# Fitting an antibody to a Vibrio DUF4406 protein

How does an antibody grip a surface where oily side chains lie among charges and hydroxyl groups? Covering the oily parts pays, but every polar group cut off from water needs a new partner. This site on a DUF4406 domain-containing protein from Vibrio poses that problem.

Target: MCKTSLTLEDLKQLRKDEGRLTIYISGAMTGHKNFNHSEFFRVEDIIKEAGHIPLNPARNPKGLKYEQYMKLSFSDLFVSNAIVRLSGWMNSKGALAEVFAAHSLGLKIIDER

Starting antibody Fv: VH: EVQLVESGAEVKKPGSSVKVSCKASGYTFKYHIIHWVRQAPGQGLEWMGGILHIFDTGYYAQKFQGRVTITADESTSTAYMELSSLRSEDTAVYYCARLTLKRGMAMDVWGQGTTVTVSS VL: QSALTQPASVSGSLGQSVTISCTGTSSDVGRLGYVSWYQQHPGKAPNLMIYETTRASGVSNRFSGSKSGNTASLTISGLQAEDEADYYCSSLLSPHLVVFGGGTKLTVL

Predicted structure:
Amino acid sequence: MCKTSLTLEDLKQLRKDEGRLTIYISGAMTGHKNFNHSEFFRVEDIIKEAGHIPLNPARNPKGLKYEQYMKLSFSDLFVSNAIVRLSGWMNSKGALAEVFAAHSLGLKIIDER
Amino acid sequence: EVQLVESGAEVKKPGSSVKVSCKASGYTFKYHIIHWVRQAPGQGLEWMGGILHIFDTGYYAQKFQGRVTITADESTSTAYMELSSLRSEDTAVYYCARLTLKRGMAMDVWGQGTTVTVSS
Amino acid sequence: QSALTQPASVSGSLGQSVTISCTGTSSDVGRLGYVSWYQQHPGKAPNLMIYETTRASGVSNRFSGSKSGNTASLTISGLQAEDEADYYCSSLLSPHLVVFGGGTKLTVL
Repeated sequence: MCKTSLTLEDLKQLRKDEGRLTIYISGAMTGHKNFNHSEFFRVEDIIKEAGHIPLNPARNPKGLKYEQYMKLSFSDLFVSNAIVRLSGWMNSKGALAEVFAAHSLGLKIIDER
Repeated sequence: EVQLVESGAEVKKPGSSVKVSCKASGYTFKYHIIHWVRQAPGQGLEWMGGILHIFDTGYYAQKFQGRVTITADESTSTAYMELSSLRSEDTAVYYCARLTLKRGMAMDVWGQGTTVTVSS
Repeated sequence: QSALTQPASVSGSLGQSVTISCTGTSSDVGRLGYVSWYQQHPGKAPNLMIYETTRASGVSNRFSGSKSGNTASLTISGLQAEDEADYYCSSLLSPHLVVFGGGTKLTVL
């Protein structure tokens, strides 16, 4: 069995091996509801506890247009070393775009699970 | 040595615009966000907005949305902040500052400030 | 400002310690971003003192930062006359979202 993907469990080892990383959190953000916000902040805490710098889009101001949110996301991705893909990320148009950009930018890909 | 050097003081009439420049040196300009912060006389620091120049779009505090435009020119390592429809309450010192992500997120280098006076 | 609350002023005598608080108050309650502390003397640009709990390069060990819940604190021990200045906390919620506290004037008696 070959396990080649990184997960949240690998964050402390990454801190040792790679130093402090800047890590963008990508996932479904059900409109501007708080439905998925708790998961973003839970993962933010895990990233911080492992000694990394989380970039959390759930902290963005409410009431922006979709295109404005995407511009903020891409700005944050450009300064990131890694992306965490929350469970269910493939069901979000925004997260799909973020993950494609992260691949193109050579960011480390880390799955929640 | 990392430095941010701002343009000189400006005296402006109400209704006009001002454009302050912030020239960066000593680091790779394109990888860092520049923020703009102002301080009216006797008042605190007030964030206006910032830019990562790779995108042509700045991001702004709600208070300044529609009046401020933040741009950058990579070829000269210079960021710009333009504030339009000036009023007397826009009299302030305008700072640019570099965001660092090295040990956390903070503004580690500041320009010297540009005094903008708006008077009739 | 509304999102970060600092006392307007604090004072202390030479050689004593003071603590300046910075508390999140709105939709960001309980979830401060990266908090940093800046010192500003009259007529000068702000100067970064503290990243979260870490001193910036060249900053005296008399300055320390801490964070608990939605409150960050700057402690200055062994107060000296040159510590008299304005102190600002800032919470960087993201690289593009910055909040400043209202500032605290420190008076050294």

Nothing here is assayed; all structures and effects on binding are a model's predictions. Antibody residues are marked VH or VL and numbered sequentially along each chain. Each step edits the running best and is compared with it, and only improvements carry forward.

## VH Lys102Phe

VH Lys102, in CDR-H3, only grazes target Arg20. What happens with phenylalanine there?

Predicted affinity falls steeply. No reliable binding pose emerges, and so faint an original contact does not explain the loss.

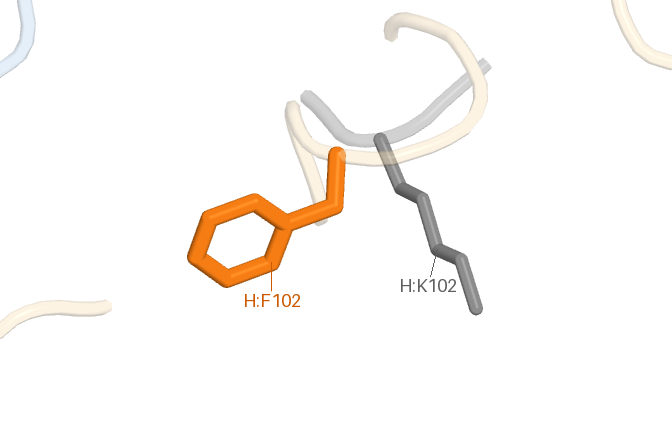
VH Lys102Phe, with the old side chain gray and the new one orange; target residues, blue in other close-ups, are too distant to appear. Here and below, any dashes link polar atoms that lie close in one sampled model; a bond that most other predictions lack is treated as absent in the text.

## VH Ile33Asn

VH Ile33, in CDR-H1, has no consistent target partner. Does a change to asparagine matter?

The predicted effect is negative, and the antibody's placement becomes uncertain. Isoleucine may support the neighboring loops, though the contacts cannot show this.

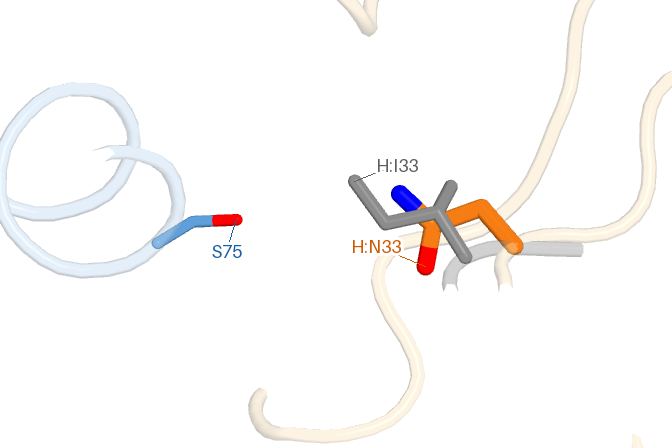
VH Ile33Asn near target Ser75.

## VH Leu52Val

In CDR-H2, VH Leu52 rests against target Ser75, Phe78 and Val79. How does valine compare?

Predicted affinity falls a long way, leaving no trustworthy pose. Valine may lose leucine's reach toward this helix while offering no polar bond in exchange.

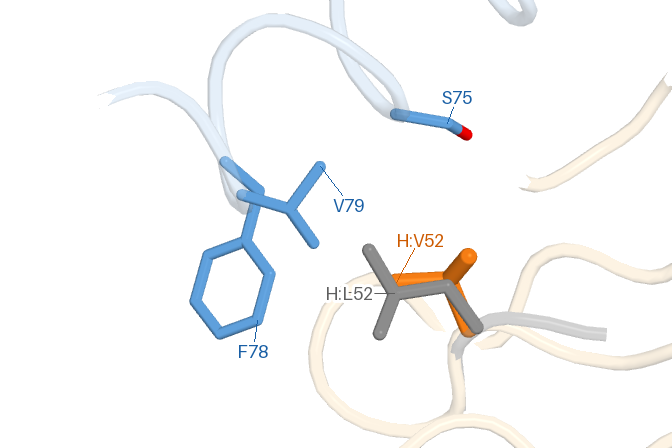
VH Leu52Val with target Ser75, Phe78 and Val79.

## VH Ile54Trp, VL Tyr34Val and VL Leu97Thr

VH Ile54 touches target Phe78, VL Tyr34 lies against target Lys48 and Ile53, and VL Leu97 meets target Pro61. What if they become tryptophan, valine and threonine, respectively?

Together they have a negative predicted effect. The complex cannot be modelled with confidence, and no single edit can take the blame.

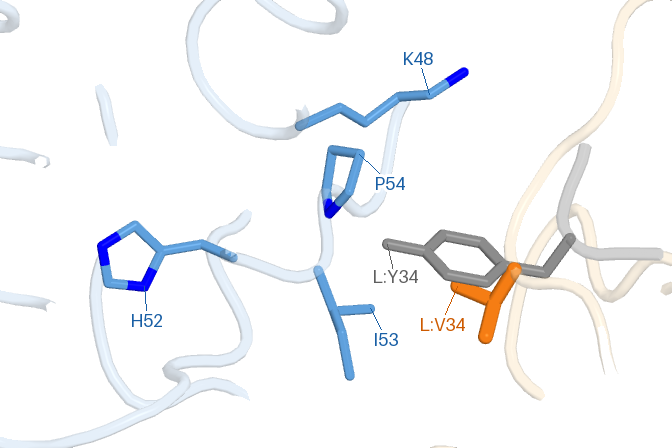
VL Tyr34Val with target Lys48, His52, Ile53 and Pro54.

## VL Pro95Arg

VL Pro95, in CDR-L3, sits against target Leu55 and Asp76. What does arginine do here?

Predicted affinity rises, and this variant becomes the running best. Arginine lies along target Leu55 and Val79, hydrogen-bonds to the side chain and backbone of target Ser75, and forms a salt bridge with target Asp76. Nearby contacts rearrange too, but the likely benefit is a matching of chemistry: a hydrocarbon stem for the oily residues and a positive tip for the acid.

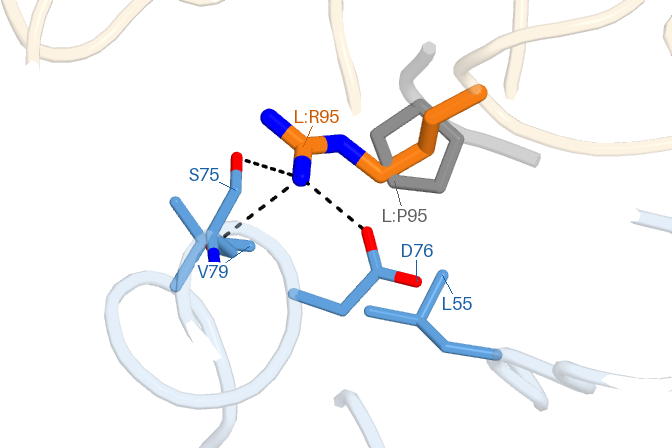
VL Pro95Arg with target Leu55, Ser75, Asp76 and Val79.

## VL Leu32Tyr

VL Leu32, in CDR-L1, hydrogen-bonds through its backbone to target Arg59. How does tyrosine fare?

Predicted affinity falls. The bond survives and the ring meets target Phe41 and Arg59, but neighboring VL Arg31 loses its own backbone bond to that arginine. This loss may outweigh the added packing.

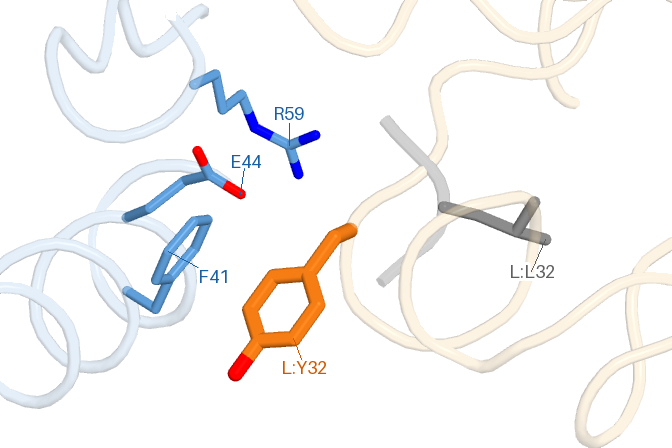
VL Leu32Tyr with target Phe41, Glu44 and Arg59.

## VH Leu52Ser, His53Pro and Phe55Met

VH Leu52 now touches target Lys71, Leu72 and Ser75, VH His53 has no regular partner, and VH Phe55 meets target Lys71 and Phe74. What follows from serine, proline and methionine in their places?

Predicted affinity rises sharply, and all three edits enter the running best. Serine hydrogen-bonds to target Ser75, methionine covers target Lys71, Phe74 and Ser75, and proline makes no lasting contact. Nearby, VH Thr57 and VH Tyr59 settle against target Lys71 and Leu72, respectively. CDR-H2 may fit the helix better as a whole, but this step cannot divide the credit.

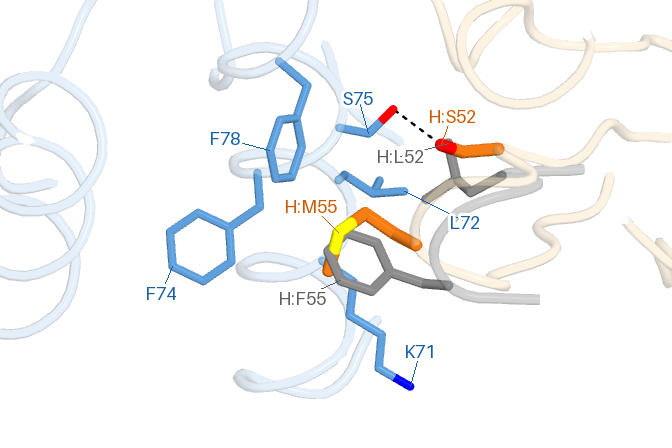
VH Phe55Met and Leu52Ser with target Lys71, Leu72, Phe74, Ser75 and Phe78.

## VH Met55Val

VH Met55 spans target Lys71, Phe74 and Ser75. What difference does the shorter valine make?

Predicted affinity is essentially unchanged, so methionine stays. Valine keeps those partners and adds target Phe78, while VL Arg95 loses touch with target Val79. The position apparently does not require methionine's length or sulfur.

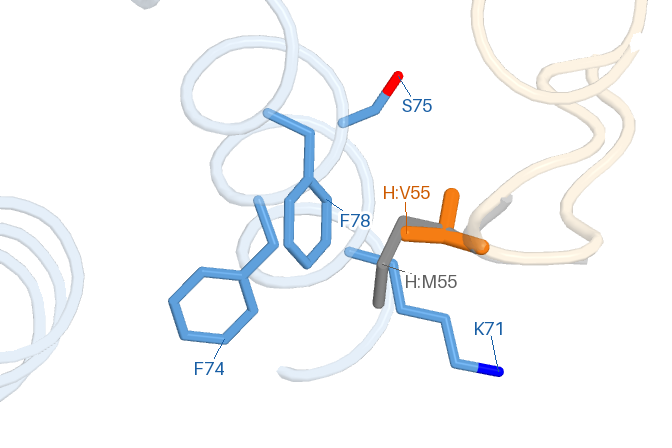
VH Met55Val with target Lys71, Phe74, Ser75 and Phe78.

## VL Tyr34Lys

In CDR-L1, VL Tyr34 now leans on target strand residues Ile53 and Pro54. What if lysine replaces it?

The predicted effect is strongly negative. The antibody shifts, lysine merely brushes target Phe78, and VH Leu101 leaves target Val79. A broad ring probably suits this nonpolar patch better than a flexible, charged chain.

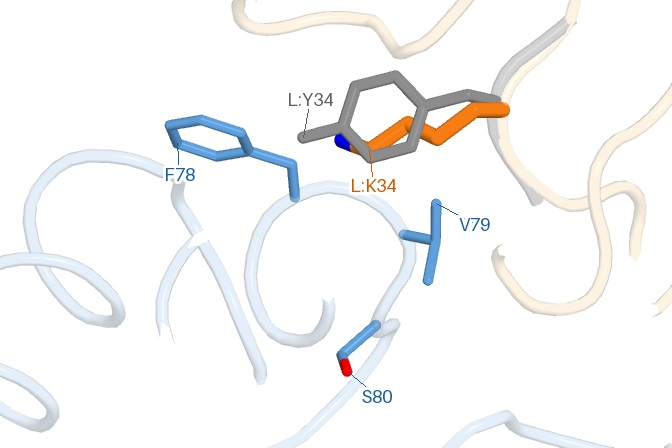
VL Tyr34Lys with target Phe78, Val79 and Ser80, the old binder overlaid on the new pose.

## VH Met55Phe

Consider VH Met55 again, against target Lys71, Phe74 and Ser75. How does the original phenylalanine behave in the edited loop?

Predicted affinity falls, although the ring keeps these contacts and reaches target Phe78. Since valine is tolerated, aromatic bulk may be the difficulty. This suggests that methionine contributes to the earlier CDR-H2 gain.

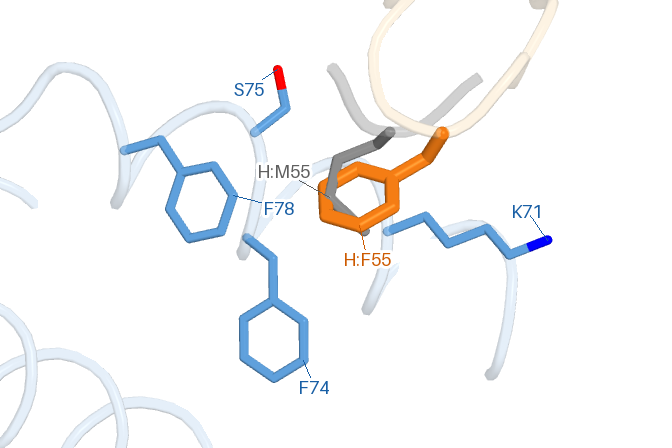
VH Met55Phe with target Lys71, Phe74, Ser75 and Phe78.

## VH Met55Phe, VH Leu99Val and VL Leu97Arg

VH Met55 lies on the helix, VH Leu99 has no stable target contact, and VL Leu97 touches target Pro61. What do phenylalanine, valine and arginine do together?

Predicted affinity falls heavily, with no dependable pose. Phenylalanine is already unfavorable alone; the other edits may add to the cost, in unknown shares.

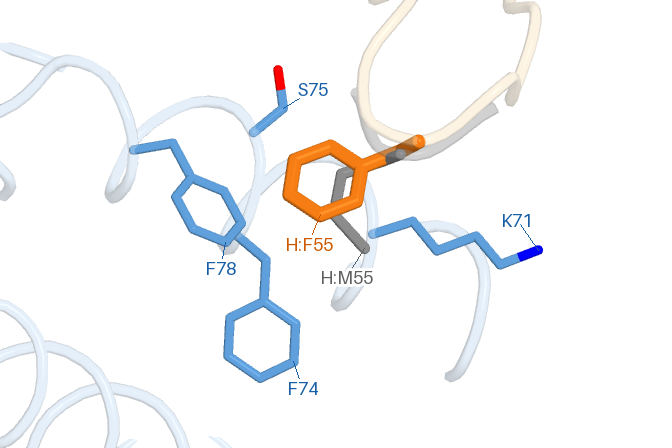
VH Met55Phe with target Lys71, Phe74, Ser75 and Phe78, the variant overlaid on the earlier pose.

## VH Met55Leu, VL Leu32Gln and VL His96Lys

VL Leu32 bonds through its backbone to target Arg59, while VL His96 touches target Leu72 and hydrogen-bonds to target Asp76. What if they become glutamine and lysine, with leucine replacing the helix-facing VH Met55?

A large negative effect is predicted, and the binding geometry is unresolved. Losing histidine's fit is one possible cause, but it is not tested alone.

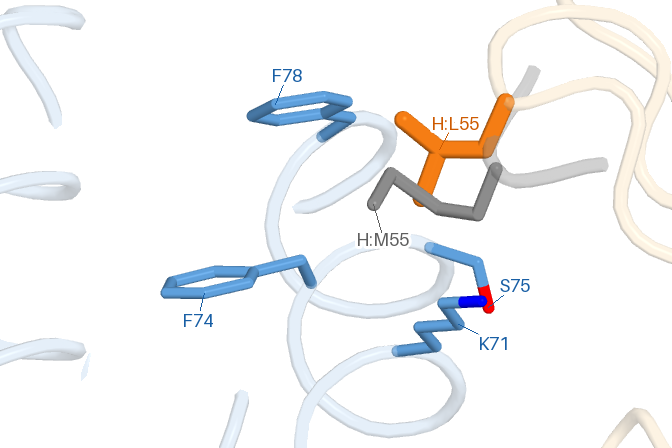
VH Met55Leu with target Lys71, Phe74, Ser75 and Phe78.

## VH Thr57His, VL Leu32Tyr and VL Leu93Met

VH Thr57 touches target Lys71, and the backbones of VL Leu32 and VL Leu93 bond to target Arg59. How do histidine, tyrosine and methionine compare?

The predicted effect is negative. Histidine adds target Gln68, tyrosine meets target Phe41 and Arg59, and both backbone bonds persist. However, VL Arg31 lets go of target Phe41 and Arg59. This echoes the lone tyrosine edit, which hints at a shared cause.

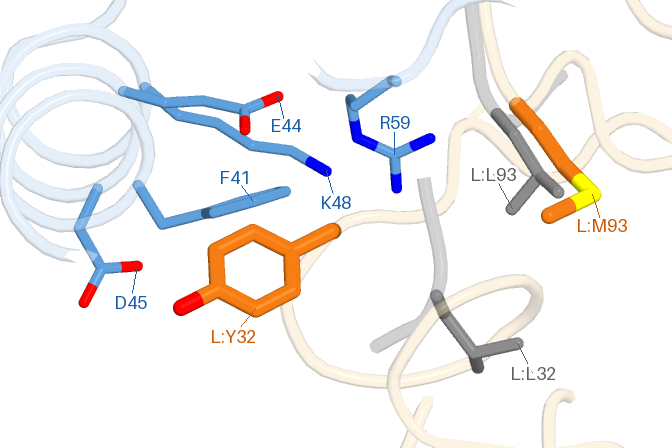
VL Leu32Tyr and Leu93Met with target Phe41, Glu44, Asp45, Lys48 and Arg59.

## VH Tyr31Ile, VH Thr57Asn and VL His96Tyr

VH Tyr31 skims target Phe78, VH Thr57 meets target Lys71, and VL His96 engages target Leu72 and Asp76. What comes of isoleucine, asparagine and tyrosine here?

Predicted affinity falls sharply. Isoleucine grazes target Val79, asparagine keeps threonine's partner, and the new tyrosine touches target Pro61 and hydrogen-bonds to target Leu72, Ser75 and Asp76. VH Tyr59 loses target Leu72, perhaps through crowding, but the contacts do not readily explain so large a drop.

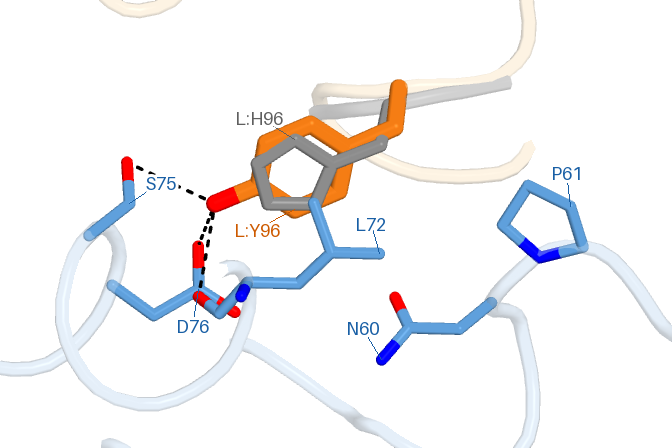
VL His96Tyr with target Asn60, Pro61, Leu72, Ser75 and Asp76.

## VH Ser52Asn, VH Met55Tyr and VL Arg31Trp

VH Ser52 bonds to target Ser75, and VH Met55 rests on the same helix. VL Arg31 contacts target Phe41 and Arg59 and pairs with target Asp45. What happens with asparagine, tyrosine and tryptophan?

The predicted effect is strongly negative, and no convincing pose remains. Tryptophan cannot form the salt bridge, and the larger CDR-H2 residues may crowd the helix; either could contribute.

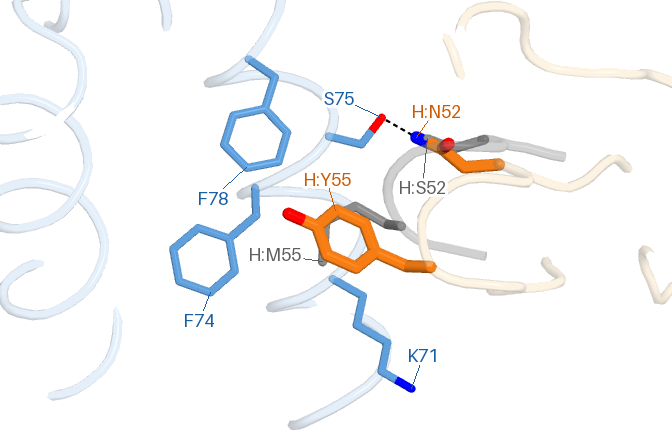
VH Met55Tyr and Ser52Asn with target Lys71, Phe74, Ser75 and Phe78.

## VL Arg95Ser

VL Arg95 engages target Leu55, Ser75, Asp76 and Val79. How does a small, polar serine compare?

Predicted affinity falls greatly. Serine hydrogen-bonds to target Asp76 but misses the other partners. The antibody shifts, and despite new contacts elsewhere, VH Ser52 and VH Met55 both lose target Ser75. As with proline, the likely shortfall is in reach and charge.

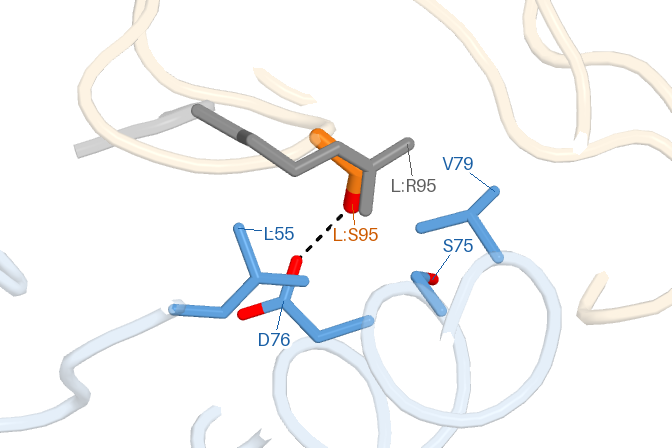
VL Arg95Ser with target Leu55, Ser75, Asp76 and Val79.

## The design with VL Pro95Arg and VH Leu52Ser, His53Pro and Phe55Met

The best design in the series carries these four edits. Its interface is confidently modelled, and its predicted affinity is far above that of the start.

Final Fv: VH: EVQLVESGAEVKKPGSSVKVSCKASGYTFKYHIIHWVRQAPGQGLEWMGGISPIMDTGYYAQKFQGRVTITADESTSTAYMELSSLRSEDTAVYYCARLTLKRGMAMDVWGQGTTVTVSS VL: QSALTQPASVSGSLGQSVTISCTGTSSDVGRLGYVSWYQQHPGKAPNLMIYETTRASGVSNRFSGSKSGNTASLTISGLQAEDEADYYCSSLLSRHLVVFGGGTKLTVL

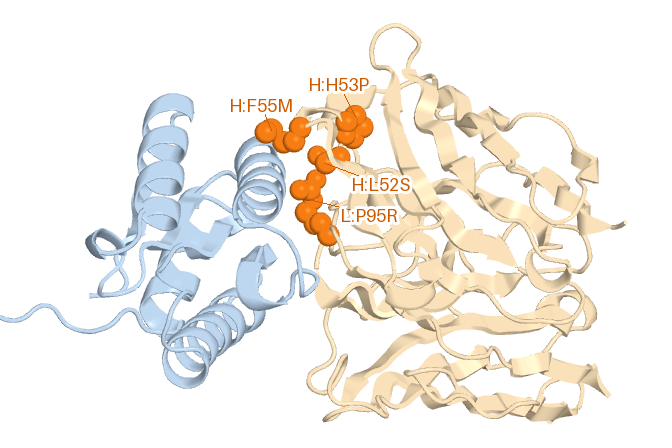
The whole complex, with the target pale blue, the binder pale orange and side chains that differ from the start as orange spheres.

So what does this target want? Along the target helix from Lys71 to Val79, the predictions favor a long, positive arginine at VL 95 to pair with target Asp76, and a moderate nonpolar side chain, methionine or valine, at VH 55. They favor serine at VH 52, bonded to target Ser75, with proline at VH 53, though these two are only assessed together.

Beyond these, they favor keeping the VL Tyr34 ring on the target strand and VL Leu32 beside target Arg59. VL Arg31 and VL His96 supply partners for target Asp45 and Asp76, although their support comes only from combined edits.

The predictions disfavor aromatic bulk at VH 55 or VL 32, valine at VH 52, lysine at VL 34 and a short side chain at VL 95. They also caution against treating VH Ile33 and VH Lys102 as free to change because they scarcely meet the target, or assuming that added contacts mean a better fit.